A nanobody against RlpA, swap by swap

The target was the probable endolytic peptidoglycan transglycosylase RlpA, or a portion of it: MRRIFLISALIFLASCAPGGHQWVEYGIASWYGPGFHGRRTASGEVFDMYKLTAAHNHLPFGTIVEVTNLENGKKVTVRINDRGPHKRGRIIDLSYRAAQKIGLIGPGLARVRVRVLKWGKRP

The starting binder was a nanobody of 112 residues: EVQLVESGGGLVQAGGSLRLSCVASGIDVEDNYIAWYRQPPGNERDWVATIYEEMTYYADSVKGRFTVSRDNAKNTLYLQMNSLEPEDTATYYCWDRDSDIWGQGTLVTVSS

Predicted starting complex, target first:
């Protein structure tokens, strides 16, 4: 029987409220938009760069996450509707509008915390 | 092949000014997202300024002192740095987001 090394045991305990364990992930965010606007995402939705959506490699489609830019403290809530990013060290690609809301457009990259607020149902 | 070449760095006294250039080849500065970053000695790279789709963006530490611009005919990005302070001492880089290519950098030293 082979062991599956490492994986998505990306867990952090948010102490406090009863039943308070939350899925949290830390990493680098980037953003996408102009070249993809109007194209179909991996979920089958048409990508609209002005909606609050994001790409993630593993979270179910429809999952709602809070993304905090750790460099300025700004937050945005987005729905996962796409797969990516495909670069090592990057954990989430935000839509243009989501990136705008957390000051990510200028830098192009930022350290973020991704916290699941509501799990999606689609694989 | 995408290449970015920075120039214009040097030694300057506090309060002085410098203009950095970033000459691009293999891409057009008009059509691409290109940012200025800097790396102070012994530290990580920090974002400085970006020009994209006619909009400009600045790190808080440089707002009001630095201006990013471009000359599409020369395929060149500029960073005008005014009111320089010793903490502006760093190697300054251009970065093209789409290709993930960095230039070799140009050193700016600001003396007291």

The site centred on the target loop from Ile105 to Leu109, where Gly106 and Gly108 left backbone accessible, and on nearby Trp31 in a strand. Around them lay the target's Ser30, Pro34 and Tyr96 and its positively charged Lys87, Arg90 and Arg111. Numbering runs sequentially along each chain and follows no antibody scheme.

All structures and binding outcomes here were computed, and none was measured. Each mutant was built on the best design so far, called the baseline, and compared with it.

The first mutant, D98F, replaced the binder's Asp98, a CDR3 residue with no stable target contact. Predicted affinity went up, and the swap was kept. Phe98 made no lasting contact either, so the contacts did not explain the gain.

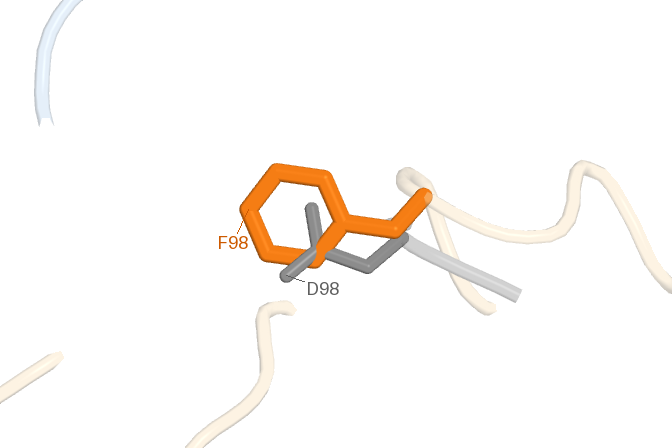
D98F, with the old side chain gray and the new one orange; target residues, blue in close-ups, are too distant to be drawn. Each close-up shows one of several predicted models, with close polar atoms joined by dashes; a bond that most other predictions lack is treated as absent in the text.

Y57R changed the binder's Tyr57 in CDR2, which rested against target Ile105 and Gly106. The computed call was greatly weakened binding, and the baseline stayed. The mutant could not be placed reliably on the target. A flexible, charged arginine was probably a poor substitute for a ring covering a nonpolar patch.

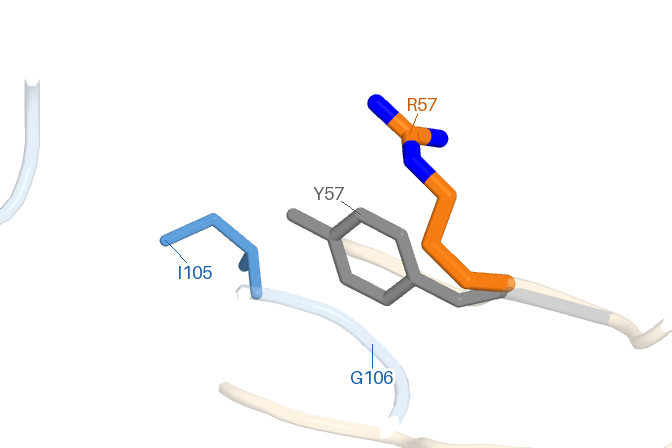
Y57R laid onto the earlier design's pose, beside target Ile105 and Gly106.

Y52D replaced Tyr52 in CDR2, which leaned on target Trp31. Had the swap been adopted, it would have displaced a better predicted binder. Asp52 held no steady contact, although binder Tyr37 gained a hydrogen bond to the backbone of target Leu109. That bond apparently could not repay the lost aromatic packing.

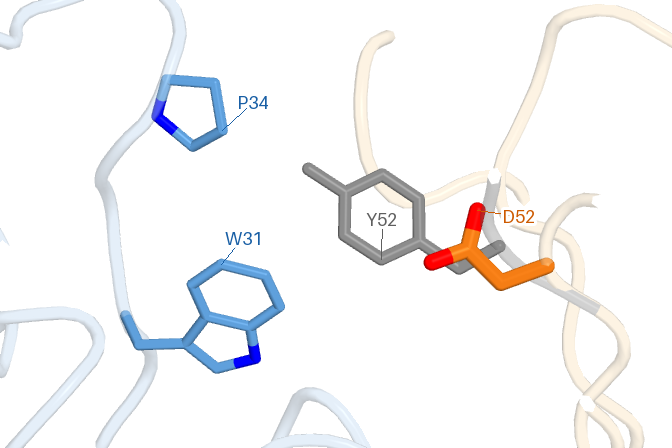
Y52D with target Trp31 and Pro34.

Y33E altered Tyr33 in CDR1, which packed against target Trp31, Ile105 and Gly108 and hydrogen-bonded to the backbone of Ile105, Gly106 and Gly108. The swap made the modelled binder less sticky and was dropped. The nanobody sat differently, with Glu33 only grazing target Pro34 and Phe36. A carboxylate cannot donate hydrogen bonds to backbone carbonyls, which may have cost it the loop.

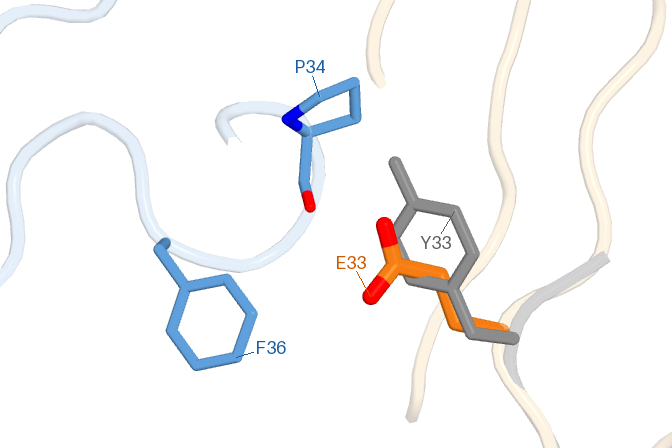
Y33E near target Pro34 and Phe36, with the old binder laid onto the new pose.

D100Y replaced Asp100 in CDR3, which formed a salt bridge with target Arg90. The predicted verdict was strongly detrimental, so Asp100 stayed. No trustworthy pose emerged, but losing the charge pair was a plausible cause.

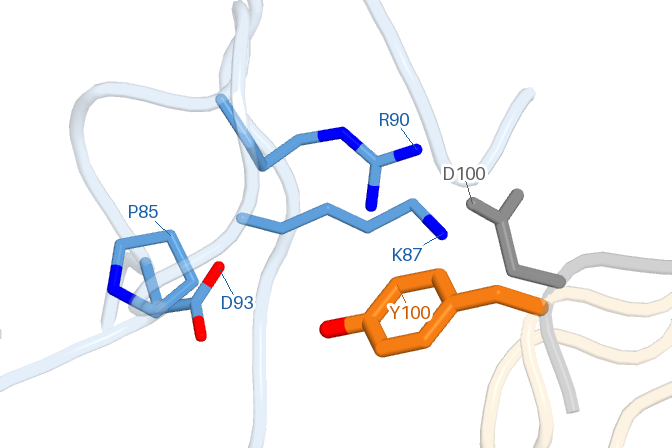
D100Y with target Pro85, Lys87, Arg90 and Asp93.

W95F changed Trp95 in CDR3, which lay against target Gly108 and Leu109. Per the model, binding moved downward, and the baseline held. Phe95 reached only Leu109. Binder Arg97 also stopped packing against target Trp31, gained a hydrogen bond to Ser30 and came close to the like-charged Arg90. The larger ring may have both covered more of the loop and helped position Arg97.

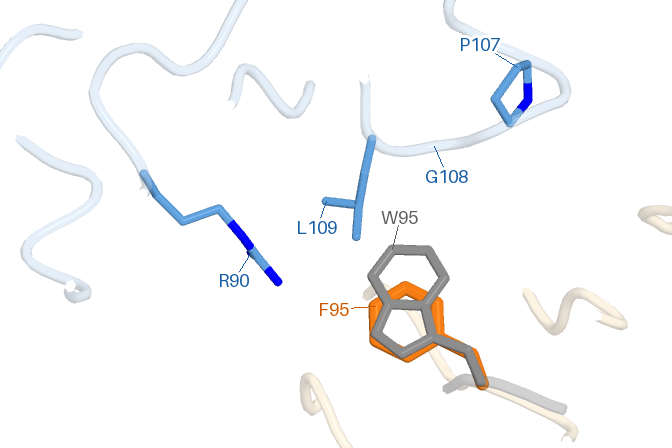
W95F with target Arg90, Pro107, Gly108 and Leu109.

T50H/F98Y changed two binder residues: Thr50 in CDR2, which touched target Gly106 and hydrogen-bonded to its backbone, and Phe98, which had no stable contact. Predicted affinity fell sharply, and neither swap was kept. The pose was too uncertain to read. Histidine may have crowded the loop, but the two effects could not be separated.

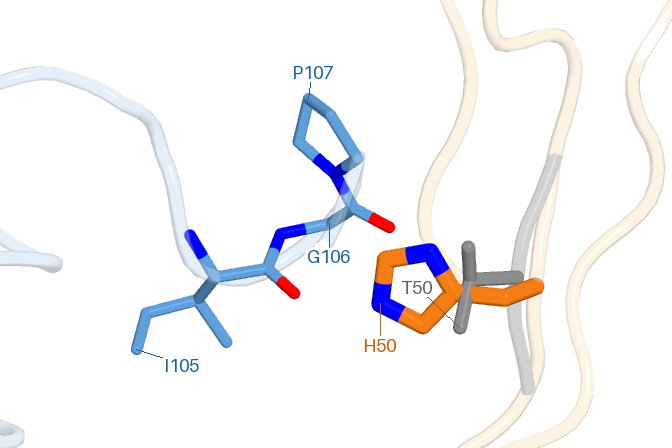
T50H laid onto the earlier design's pose, beside target Ile105, Gly106 and Pro107.

Y33H returned to the binder's Tyr33, with its packing on target Trp31 and its packing and hydrogen bonds along the loop. The computed call was greatly improved binding, and this mutant became the baseline. His33 kept the backbone bonds to target Ile105 and Gly106 while giving up the other contacts. Its compact ring perhaps made those bonds with less strain, though the contacts alone did not explain so large a gain.

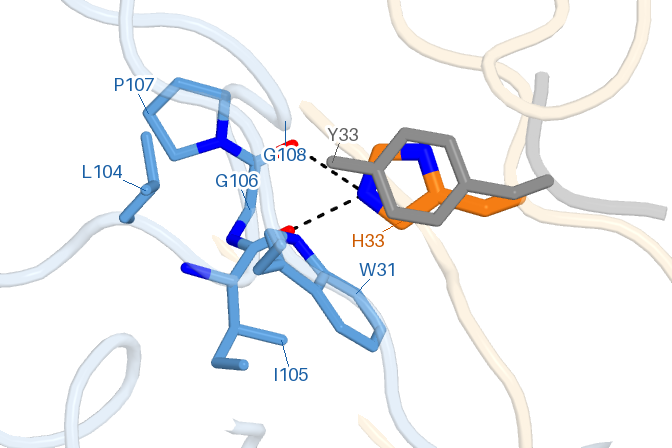
Y33H with target Trp31 and the stretch from Leu104 to Gly108.

N32S replaced Asn32 in CDR1, which had no steady partner on the target. If adopted, it would have roughly matched the baseline in predicted binding, so Asn32 remained. Ser32 also found no partner. Binder Trp47 lost its hydrogen bond to the backbone of target Gly106, seemingly at little cost.

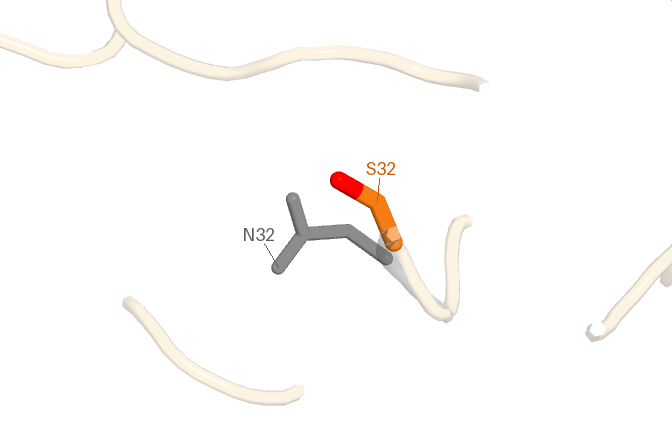
N32S, with the old binder laid onto the new pose and no target residue near enough to draw.

D100T changed the binder's Asp100, which by now lay against target Lys87 and formed salt bridges with both Lys87 and Arg90. The modelled binder became far less sticky, and the swap was discarded. Thr100 only brushed those residues. With both a large and a small neutral replacement faring badly, negative charge looked like the important property here.

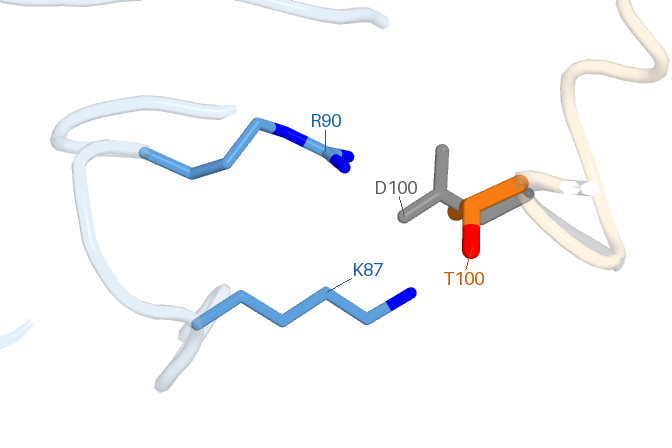
D100T with target Lys87 and Arg90.

H33I replaced the binder's His33, which hydrogen-bonded to the backbone of target Ile105 and Gly106. The prediction judged it severely detrimental, and the baseline stood. The pose shifted, and Ile33 settled against target Trp31. An isoleucine side chain cannot hydrogen-bond, and nonpolar contact apparently did not compensate.

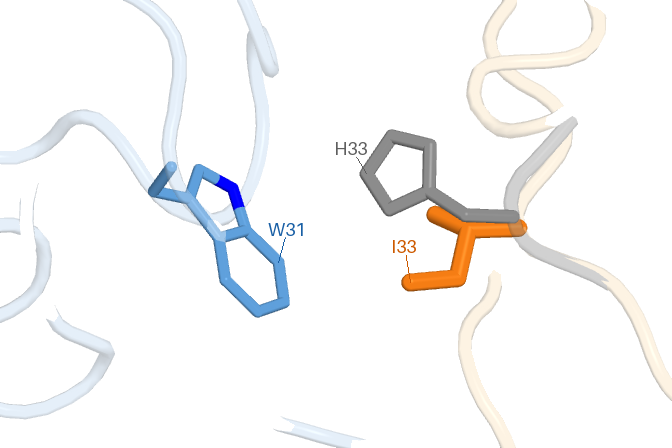
H33I beside target Trp31, with the old binder laid onto the new pose.

H33T exchanged that same loop-bonding histidine for threonine. In the model, binding moved downward, so His33 was retained. Thr33 made no lasting contact. Its hydroxyl could donate a hydrogen bond, but the side chain was probably too short to reach the target backbone.

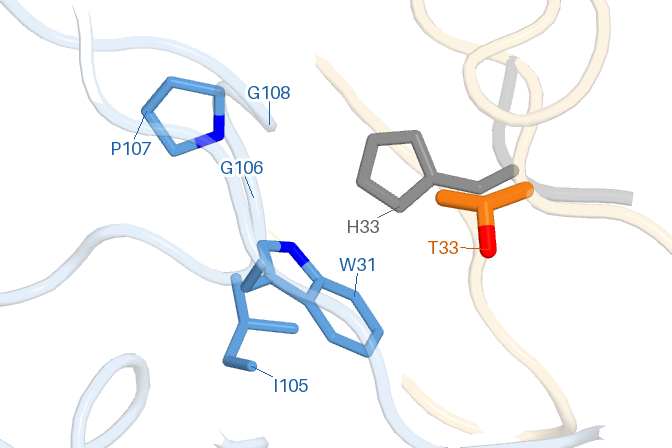
H33T with target Trp31 and Ile105 through Gly108.

H33D/Y52W changed His33 again, along with binder Tyr52, which now touched target Trp31 and Ile105. Predicted affinity dropped steeply, and the pair was set aside. In a shifted pose, Asp33 skimmed target Tyr26 while Trp52 lay against Gly27 and Ile28. The displacement recalled the earlier acidic swap at binder position 33, although this mutant could not assign blame to either change.

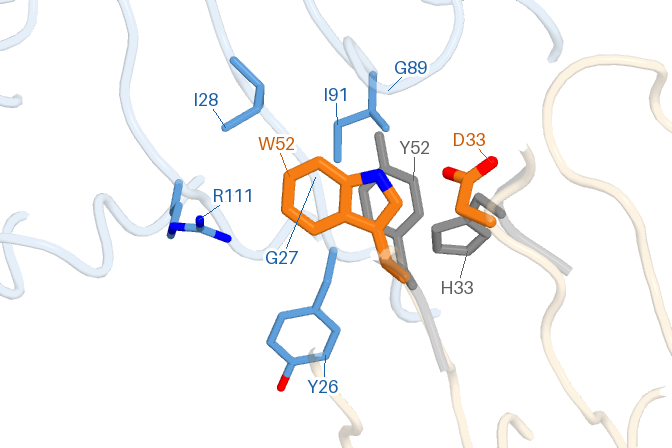
H33D/Y52W near target Tyr26, Gly27 and Ile28, with the old binder laid onto the new pose.

Y52W/R97K changed Tyr52, still against target Trp31 and Ile105, and Arg97 in CDR3, which leaned on Trp31 and hydrogen-bonded to its backbone. The computed call was improved binding, and both swaps entered the baseline. Trp52 kept the tyrosine's partners and added target Pro34 and Tyr96. Lys97 preserved both interactions with Trp31 and also met target Gly108. The broader ring plausibly filled more of the nonpolar surface, but neither swap was tested alone, so the credit belonged to the pair.

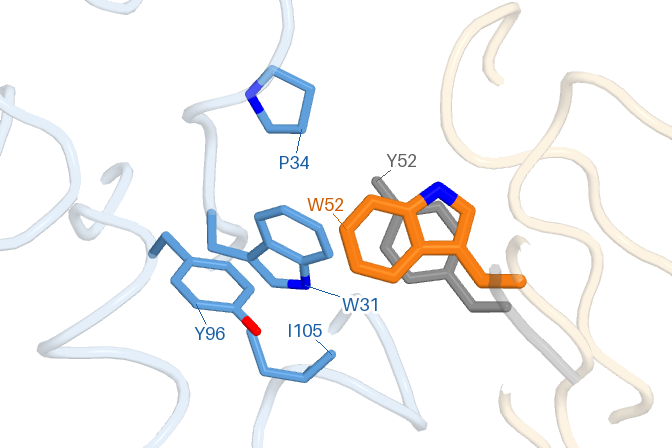
Y52W with target Trp31, Pro34, Tyr96 and Ile105.

N32S was then made on this baseline, where binder Asn32 still lacked a stable contact. Had it gone ahead, expected binding would have been about the same, and the baseline was left alone. Ser32 again engaged nothing, consistent with a side chain outside the interface.

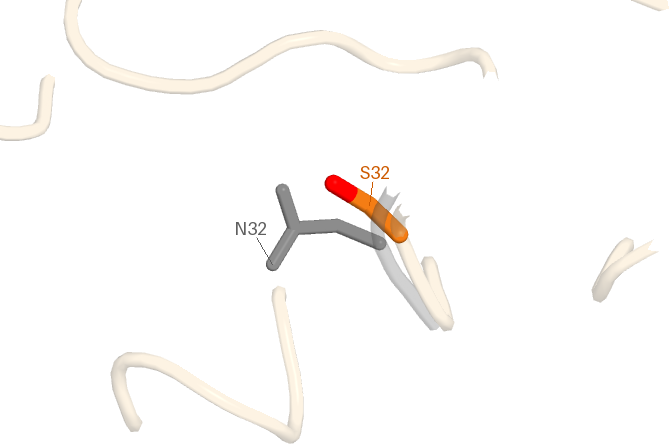
N32S, with no target residue within drawing distance.

T50M replaced the binder's Thr50, which sat against target Gly106 and hydrogen-bonded to its backbone. It rendered the binder much less sticky in the prediction and was not kept. Met50 touched target Ile105 and Gly106 without that bond. Binder His33 and Tyr37 lost their backbone bonds to target Gly106 and Leu109, respectively, and binder Trp52 lost target Ile105, although binder Asp100 gained packing against target Lys87. The longer side chain probably pushed its neighbours away from the loop.

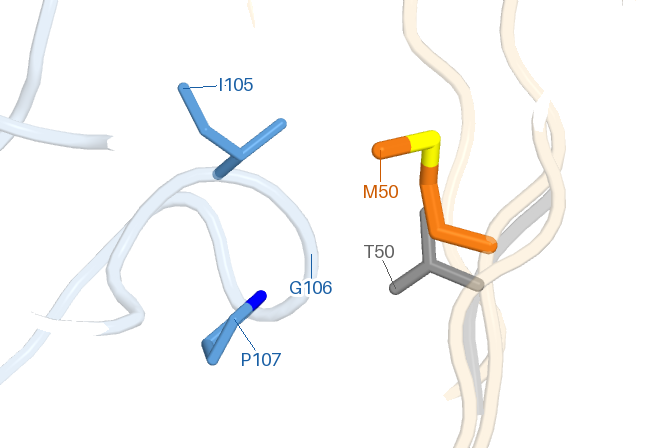
T50M with target Ile105, Gly106 and Pro107.

The best design overall carried Y33H/Y52W/R97K/D98F, had a confidently modelled interface, and was predicted to bind far better than the start: EVQLVESGGGLVQAGGSLRLSCVASGIDVEDNHIAWYRQPPGNERDWVATIWEEMTYYADSVKGRFTVSRDNAKNTLYLQMNSLEPEDTATYYCWDKFSDIWGQGTLVTVSS

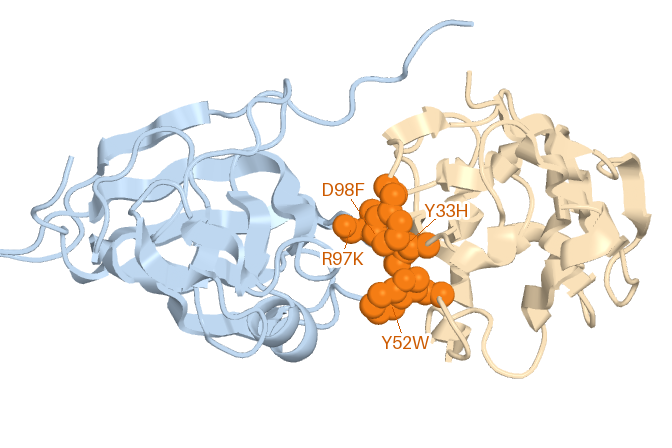
The final complex, with the target pale blue, the binder pale orange and the Y33H/Y52W/R97K/D98F side chains as orange spheres.

Taken together, the predictions favored a binder that hydrogen-bonded to the backbone of the target's Ile105 to Leu109 loop and surrounded it with aromatic rings. On the binder, His33, the small Thr50 and Tyr37 supplied the bonds, while Trp47, Tyr57 and Trp95 supplied the packing. The binder pair Trp52 and Lys97 suited the surface around target Trp31. Acidic binder residues met the target's basic ones, Asp100 pairing with Lys87 and Arg90, and Glu44 with Arg111. Binder Tyr37, Glu44 and Trp47 were never swapped, Phe98 helped for no visible reason, and position 32 accepted serine as readily as asparagine.

The predictions argued against acidic, short or purely nonpolar side chains at binder position 33, added bulk at 50, charged replacements for the rings at 52 and 57, a smaller ring at 95, and loss of the negative charge at 100.